Biochemist: The target is a ubiquitin-like protease family profile domain-containing protein from Eurotiomycetidae, possibly just one domain of it: MGPMIYLAIFSNGPRSAHWAIFVPEAGNPQNPQKGKLIHVTGNPVTGFFLQFKRNYDFTQTRTAHEIIPLTEIDERLVSNPQSTNAPPTNDTTARDQLESVATVVNPPGRSPNPFDTAAPNCQTWIRWYVGELVRRDLVLEAANEVLDNARQNFA

The starting binder is a nanobody, numbered sequentially along its chain: EVQLVESGGGLVQPGGSLRLSCAASGVTSSISVMGWFRQAPGKGREFVATHFSGSSSSRTNYADSVKGRFTISRDNAGNSVYLQMNSLRAEDTAVYYCLFEDLGGTEVVDDAEYWGQGTQVTVSS

Predicted complex (target, then binder):
């Protein structure tokens, strides 16, 4: 038994949807709205870069999004984020074991043809990251199935 | 609004050196990419080098054609990026463009790219 983590899916204009792992803050209600995001930012022109968004609040974004359950994890893998009024911040430094695994999963580099729809993107990295979590027996294989069924485009 | 001004271009003989500078103004983010692309006459814009500045670390990346000859660096404030170009060759002749990409916004998909006007580098004997 452990906390649920989620796949957050964001509208990205005409491009494929942006994916991020959402980890709700501690004391999480049944409809979590605030916590941290684990994802890569950037684009195929410059490549992608690991980023942790702290104190992220879905009620404050204007971007259309969907949040779906991904998997339960062992609570020891996550530093329980406290409920706080602190402003949102970004950083690139891991603070728990879940984030530490993200730091060893290389983001996609820049693409020679950035307009190629098959070029690796943020969804590709999320699959690599969850795959590494599964390989390490930190999450169940079923997490891959959630990604396989998740929307890749926001209509 | 972010504005970028490149400088340091010029005419140099093969084997020579130049140092390009790019000063950014209007920057509000500490997590960003700065770098250099170049465009030779009749060709597309080509990657040269980037410097990623994270919250506690940084990372550089170079095109294979410039590795060992070019060095990208960035000042502590992160508002200027430099490209030291050594052992210059005729094929390095191009307009060099500075890039700034803001990665520190609060929205997940609201990253912004900014480009300078370019500075000419000509390597000719």
């Amino acid at each position: 038994m452990g906390p649920m983590i989620y796949l957050a899916i964001f509208s990205n204009g005409p491009r494929s949807a942006h994916w991020a792992i959402f980890v709700p803050e501690a004391g999480n209600p049944q409809n979590p709205q605030k916590g941290k995001l684990i994802h890569v930012t950037g684009n195929p022109v410059t490549g992608f870069f690991l980023q942790f968004k702290r104190n992220y609040d879905f009620t404050q974004t204007r971007t259309a999004h969907e949040i779906i359950p991904l998997t339960e994890i062992d609570e020891r893998l996550v530093s329980n984020p406290q409920s706080t009024n602190a402003p949102p911040t970004n950083d690139t430094t891991a603070r728990d074991q879940l984030e530490s695994v993200a730091t060893v999963v290389n983001p996609p580099g820049r693409s020679p043809n950035p307009f190629d729809t098959a070029a690796p993107n943020c969804q590709t990295w999320i699959r690599w990251y969850v795959g590494e979590l599964v390989r390490r027996d930190l999450v169940l294989e079923a997490a891959n199935e959630v990604l396989d069924n998740a929307r890749q485009n926001f209509a | 609004e972010v504005q970028l001004v490149e400088s340091g271009g010029g005419l140099v003989q093969p084997g020579g050196s130049l140092r390009l500078s790019c000063a950014a103004s209007g920057v509000t983010s500490s997590i960003s990419v700065m770098g250099w692309f170049r465009q030779a006459p009749g060709k597309g814009r080509e990657f040269v080098a980037t410097h990623f500045s994270g919250s506690s670390s940084s990372r550089t990346n170079y095109a294979d054609s410039v590795k060992g000859r070019f060095t990208i660096s960035r000042d502590n404030a992160g508002n200027s990026v430099y490209l030291q170009m050594n052992s210059l060759r005729a094929e390095d002749t191009a307009v060099y463009y500075c890039l700034f990409e803001d990665l520190g916004g609060t929205e997940v998909v609201d990253d912004a790219e900014y480009w300078g006007q370019g500075t000419q580098v000509t390597v000719s004997s």

Structural biologist: All the structures and binding changes here are predictions, not measurements.

Biochemist: Tell me whether Ser55 to Leu affects how the nanobody binds.

Structural biologist: It seems to: predicted binding weakens sharply. Ser55, in CDR2, rests against target Asp91 and hydrogen-bonds to target Thr92. Leucine is bulkier and has no hydroxyl, which may suit this polar spot poorly, but the mutant has no reliable placement to inspect.

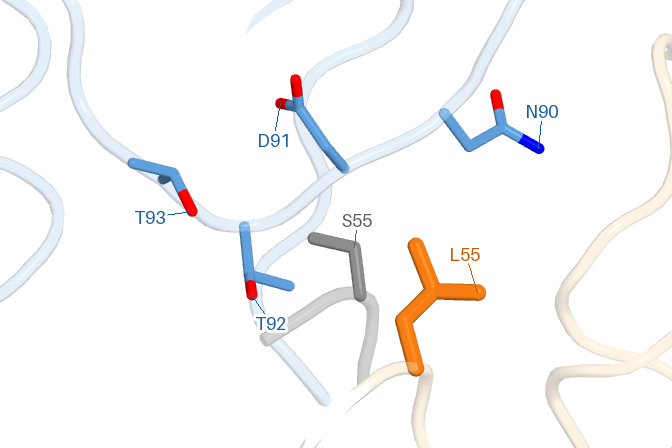
Ser55 to Leu near target Asp91 and Thr92, with the old side chain gray, the new one orange and target residues blue. Each close-up shows one of several predicted models, with close polar atoms joined by dashes; only those that persist from model to model count as bonds in the text.

Biochemist: Up, down or flat after Glu101 to Phe, Leu103 to Asn and Val108 to Tyr?

Structural biologist: Far down, in the prediction. All three are in CDR3. Glu101 hydrogen-bonds to target Asn43 and Thr46, Leu103 lies against target Thr41 and Phe49, and Val108 nestles among target Phe10, His18, Lys53 and Tyr56. Asparagine gives up a greasy surface and the rings add bulk, but with no dependable complex I can't single out a cause.

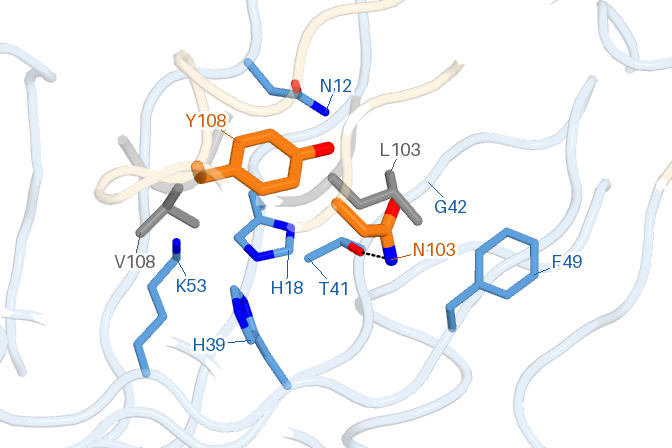
Val108 to Tyr and Leu103 to Asn, with target His18, Thr41, Phe49 and Lys53.

Biochemist: Is a mutant with Phe52 to Gly, Gly54 to Val and Glu107 to Asp worse than the best design so far?

Structural biologist: Yes, it's predicted to be much worse. In CDR2, Phe52 meets target Phe49, and Gly54 only grazes target Thr92. In CDR3, Glu107 hydrogen-bonds to target Thr61, Thr63 and the Arg62 backbone. Losing the ring or moving the glycine could unsettle CDR2, though the uncertain structure leaves each mutation's share unknown.

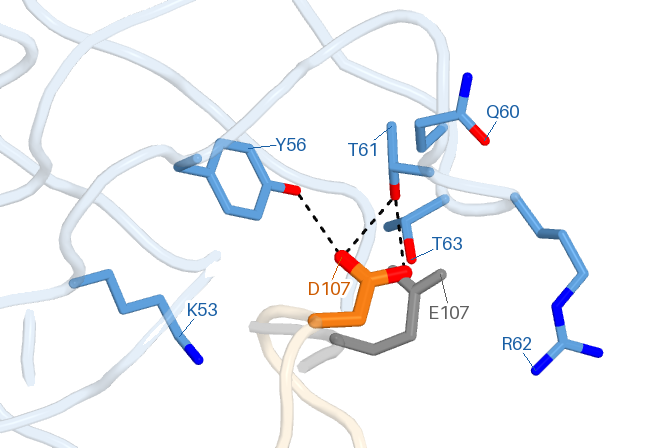
Glu107 to Asp beside target Thr61, Arg62 and Thr63.

Biochemist: Suppose we introduce Ile31 to Arg, Leu99 to Arg and Val109 to Ile. What happens?

Structural biologist: Binding would probably weaken a great deal. Ile31, in CDR1, touches target Asn90. In CDR3, Leu99 touches target Thr46, and Val109 meets target Asn12 and His18. Long, charged arginines may be poor substitutes for those nonpolar contacts, but no trustworthy pose emerges to confirm that.

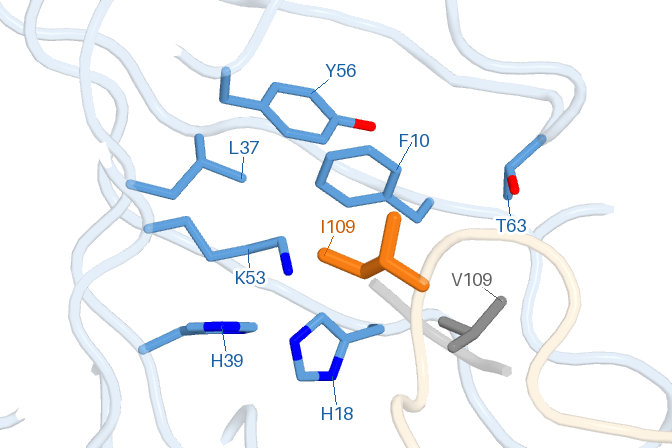
Val109 to Ile, with target Phe10, His18 and Thr63.

Biochemist: Do Ile31 to Thr, Ser56 to Thr and Glu107 to Leu affect binding?

Structural biologist: They seem to: computed binding falls steeply, and the nanobody's position becomes uncertain. Leucine can't make Glu107's side-chain hydrogen bonds to the target's threonines, which is one plausible cost. The mutant also alters Ile31, against target Asn90, and Ser56, which hydrogen-bonds to target Thr93, so the blame may be shared.

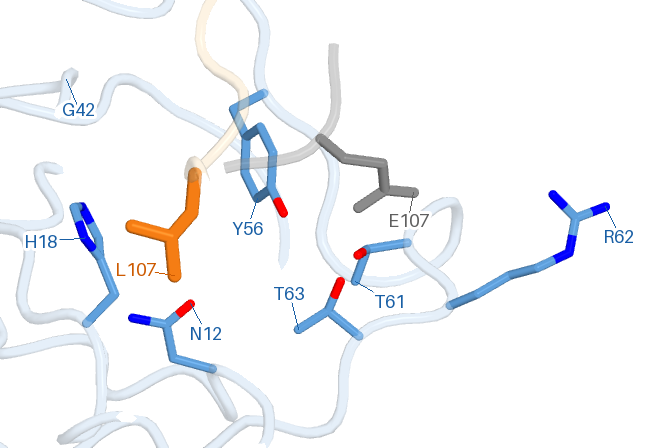
Glu107 to Leu, laid onto the earlier design's pose, near target Thr61, Arg62 and Thr63.

Biochemist: Which way does binding go with Leu103 to Ile, Gly105 to Arg and Val109 to Ile?

Structural biologist: Well down, by prediction, with no credible docking. The backbone of Leu103 hydrogen-bonds to target Gln51, and that of Gly105 to target Lys53 and Asn90. A main chain held so close may leave little room for arginine, although either isoleucine could contribute too.

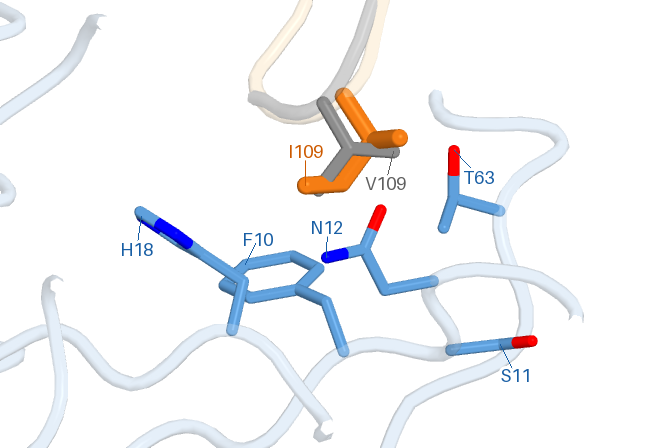
Val109 to Ile near target Asn12 and His18.

Biochemist: Does Val108 to Pro bind worse than the best design so far?

Structural biologist: No, it's predicted to bind better, so we carry it forward. Like valine, proline sits against target Phe10, Lys53 and Tyr56, but it trades target His18 for Leu37. Its compact ring seems to suit this largely hydrophobic pocket, and it may also steady CDR3 by restricting the backbone.

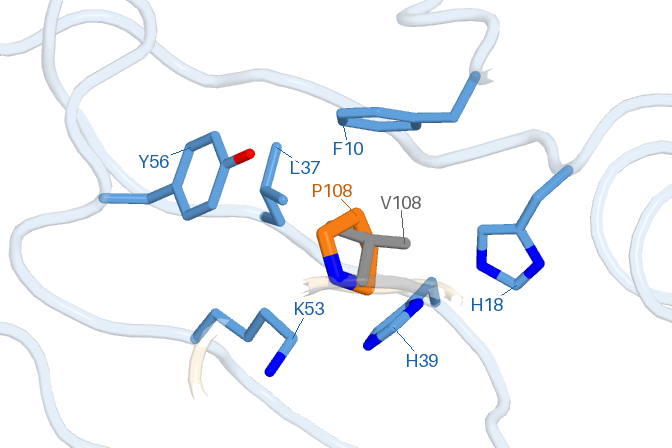
Val108 to Pro among target Phe10, His18, Leu37, Lys53 and Tyr56.

Biochemist: What would Gly54 to Gln, Leu103 to Phe and Gly105 to Tyr do?

Structural biologist: They would probably weaken binding severely. Both glycines acquire sizeable side chains, one beside target Thr92 and the other where the backbone bonds to target Lys53 and Asn90. A ring also replaces the leucine against target Thr41 and Phe49. Crowding is a reasonable guess, but the modelled arrangement is too doubtful to show it.

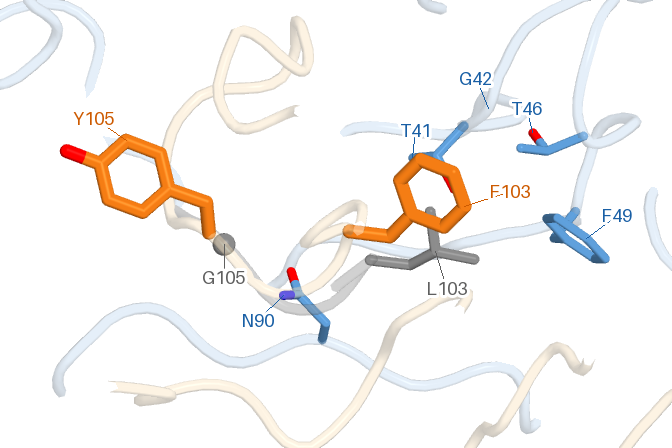
Leu103 to Phe and Gly105 to Tyr, with target Thr41, Phe49 and Asn90.

Biochemist: Tell me whether Ser55 to Val, Pro108 to Leu and Val109 to Thr make a difference.

Structural biologist: They appear to: predicted binding is far weaker, and the nanobody shifts. Val55 has no stable hold on the target, and Leu108 keeps target Phe10 and Lys53 but loses Leu37 and Tyr56. The nanobody's Ile31, Val33 and Ser56 lose contacts too. Thr109 gains a hydrogen bond to the backbone of target Ser11, and binder Asp111 gains one to target Thr63, but these apparently don't compensate.

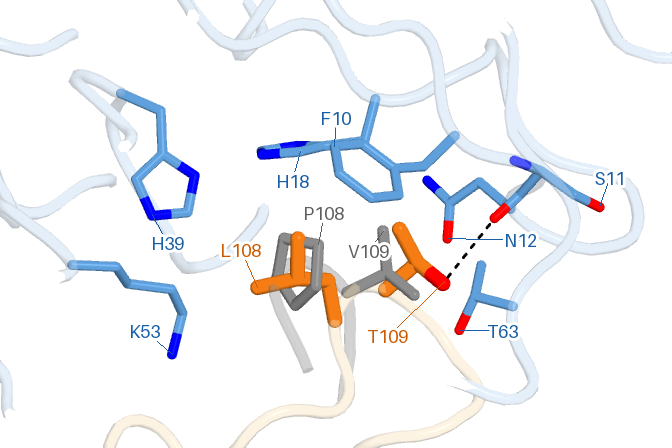
Pro108 to Leu and Val109 to Thr, with target Phe10, Ser11, Asn12, His18 and Lys53.

Biochemist: Up, down or flat for Ser55 to Arg?

Structural biologist: Sharply down, as modelled. Arginine still touches target Asp91 and finds a hydrogen bond to the backbone of target Asn90, but serine's bonds to target Thr92 disappear. Even with an acidic neighbour, a long positive side chain seems a poor replacement for a small, snug one.

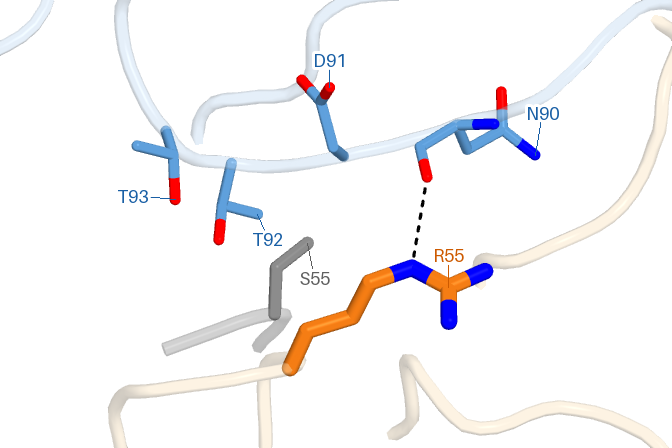
Ser55 to Arg beside target Asn90, Asp91 and Thr92.

Biochemist: Is the mutant with Glu101 to Leu, Glu107 to Asp and Val109 to Thr worse than the best design so far?

Structural biologist: No, it's better in the prediction, and all three join Pro108. Leu101 stays against target Thr46 but gives up hydrogen bonds to it and to target Asn43. Asp107 keeps the bonds glutamate now makes to target Tyr56, Thr61 and Thr63, losing the one to the Arg62 backbone. Thr109 meets target Asn12 and His18 as valine did, and Pro108 picks up His18.

The contacts don't clearly explain the gain, and I can't credit any single mutation. Asp107 and Thr109 each appeared in a much weaker mutant, so a combination's result is no verdict on its members.

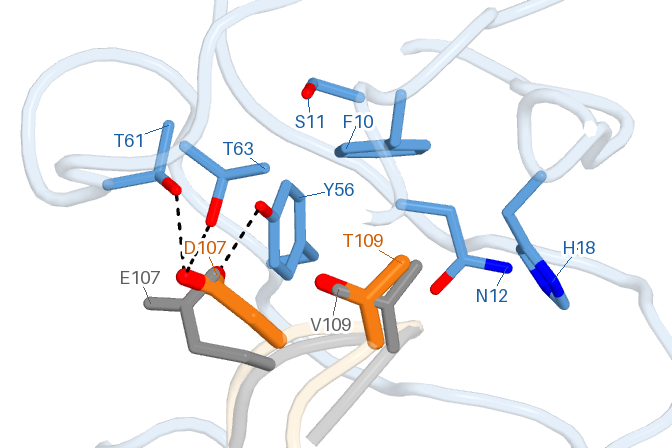
Glu107 to Asp and Val109 to Thr, with target Asn12, His18, Tyr56, Thr61 and Thr63.

Biochemist: Suppose we make Phe52 to Gln, Leu101 to Ala and Gly105 to Ser.

Structural biologist: Binding would likely drop a long way, with no convincing bound structure. Glutamine removes the ring against target Phe49, alanine has less reach toward target Thr46, and serine adds a side chain where the backbone meets target Lys53 and Asn90. Any of these might be responsible.

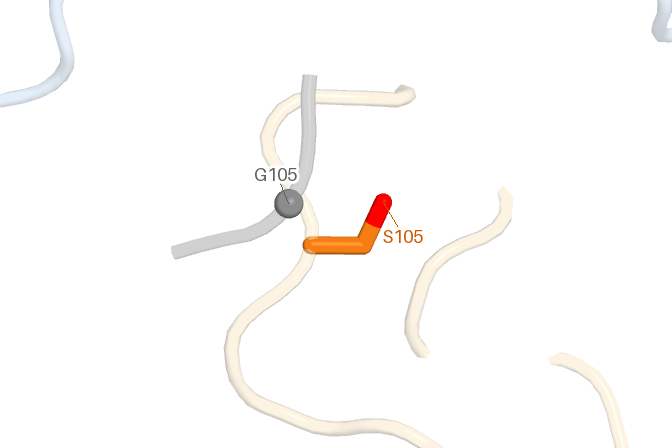
Gly105 to Ser, with no target residue near enough to be drawn.

Biochemist: Does Ser55 to Ala affect binding?

Structural biologist: It seems to: predicted binding weakens, though less drastically than with leucine or arginine. Alanine keeps its backbone hydrogen bond to target Thr92 but loses the hydroxyl's bonds and the contact with target Asp91. I infer that both small size and the hydroxyl help here.

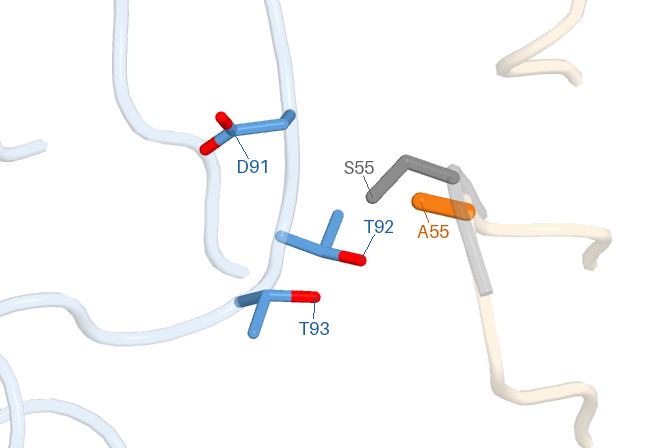
Ser55 to Ala near target Asp91, Thr92 and Thr93.

Biochemist: And Ile31 to Phe: up, down or flat?

Structural biologist: About flat, as computed, so we keep isoleucine. The ring retains target Asn90 and Asp91 and extends to Gln51 and Thr92, while the nanobody's Ser55 loses its hydrogen bonds to Thr92. The added surface and the lost bonds may roughly cancel.

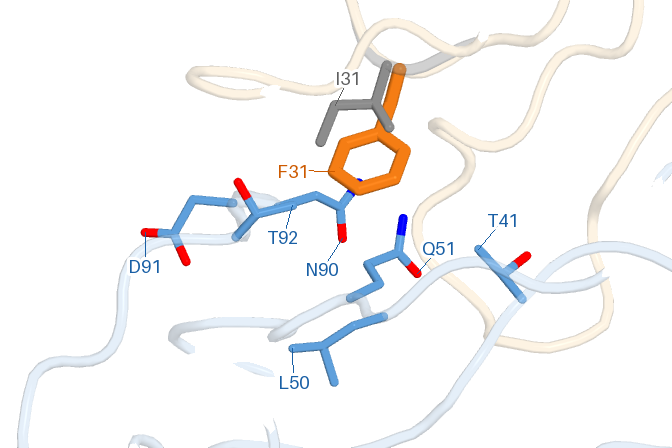
Ile31 to Phe among target Gln51, Asn90, Asp91 and Thr92.

Biochemist: Is Gly104 to Trp worse than the best design so far?

Structural biologist: Yes, far worse by prediction. This CDR3 position keeps its backbone hydrogen bond to target Asn90, tryptophan adds contact with that residue, and binder Ser55 gains contact with target Thr92. That doesn't account for the loss. Perhaps the loop needs a backbone shape that glycine adopts more easily.

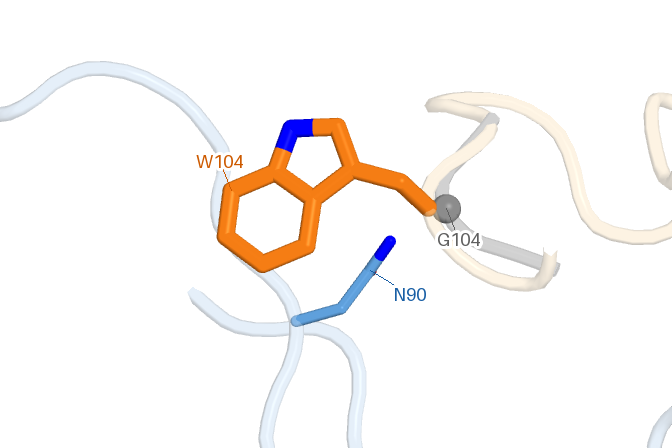
Gly104 to Trp beside target Asn90.

Biochemist: What would happen with Val33 to Phe?

Structural biologist: Binding would probably weaken greatly. Val33, in CDR1, touches target Phe49, and phenylalanine keeps that contact while also reaching target Thr46. The contacts alone don't explain it, though the ring may be too large where binder Phe52 and Leu103 already gather around Phe49.

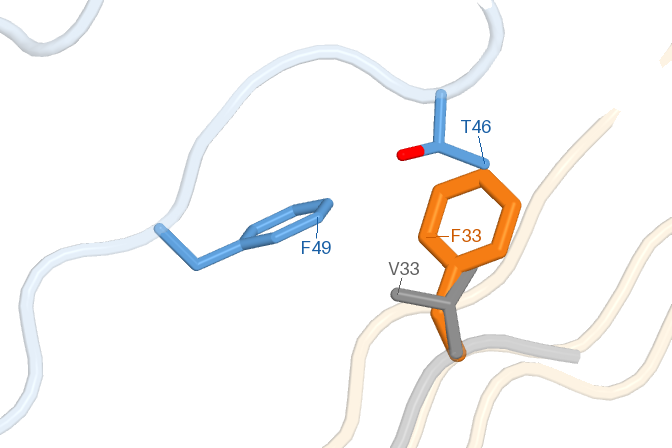
Val33 to Phe near target Thr46 and Phe49.

Biochemist: Which design comes out best overall?

Structural biologist: The one with Glu101 to Leu, Glu107 to Asp, Val108 to Pro and Val109 to Thr, all in CDR3. It has a confidently modelled interface and is predicted to bind far better than the start.

Its sequence is: EVQLVESGGGLVQPGGSLRLSCAASGVTSSISVMGWFRQAPGKGREFVATHFSGSSSSRTNYADSVKGRFTISRDNAGNSVYLQMNSLRAEDTAVYYCLFLDLGGTDPTDDAEYWGQGTQVTVSS

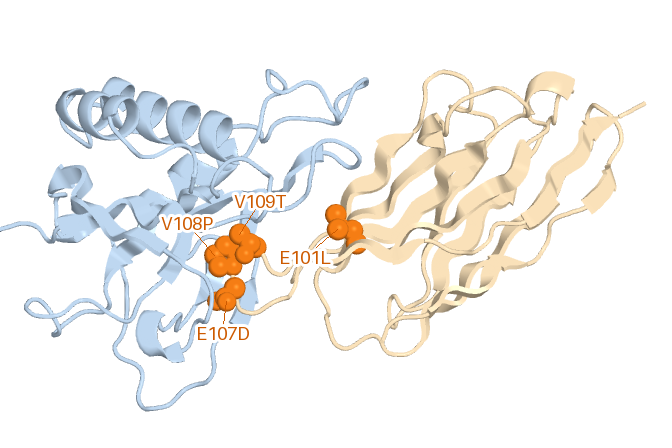
The whole final complex, with the target pale blue, the nanobody pale orange and the side chains that differ from the start as orange spheres.

Biochemist: So what does this target want from a binder?

Structural biologist: The predictions favor a CDR3 that fits closely against the target's strands. That means compact proline at 108 in the pocket of target Phe10, His18, Leu37, Lys53 and Tyr56, and glycines at 104 and 105, whose backbones bond to target Asn90 and Lys53. They favor an acidic residue at 107 for target Tyr56, Thr61 and Thr63, with Asp107, Leu101 and Thr109 supported as a set.

The best design surrounds target Phe49 with the nanobody's hydrophobic Val33, Phe52 and Leu103, and holds target Thr92 with the small, hydroxyl-bearing Ser55. Position 31 accepts isoleucine or phenylalanine.

The predictions argue against replacing Ser55 or putting bulky rings at 33 and 104. Changes at 52, 54, 103 and 105 also look risky, though they appear only in combinations. Extra contact alone isn't a good guide to better predicted binding here.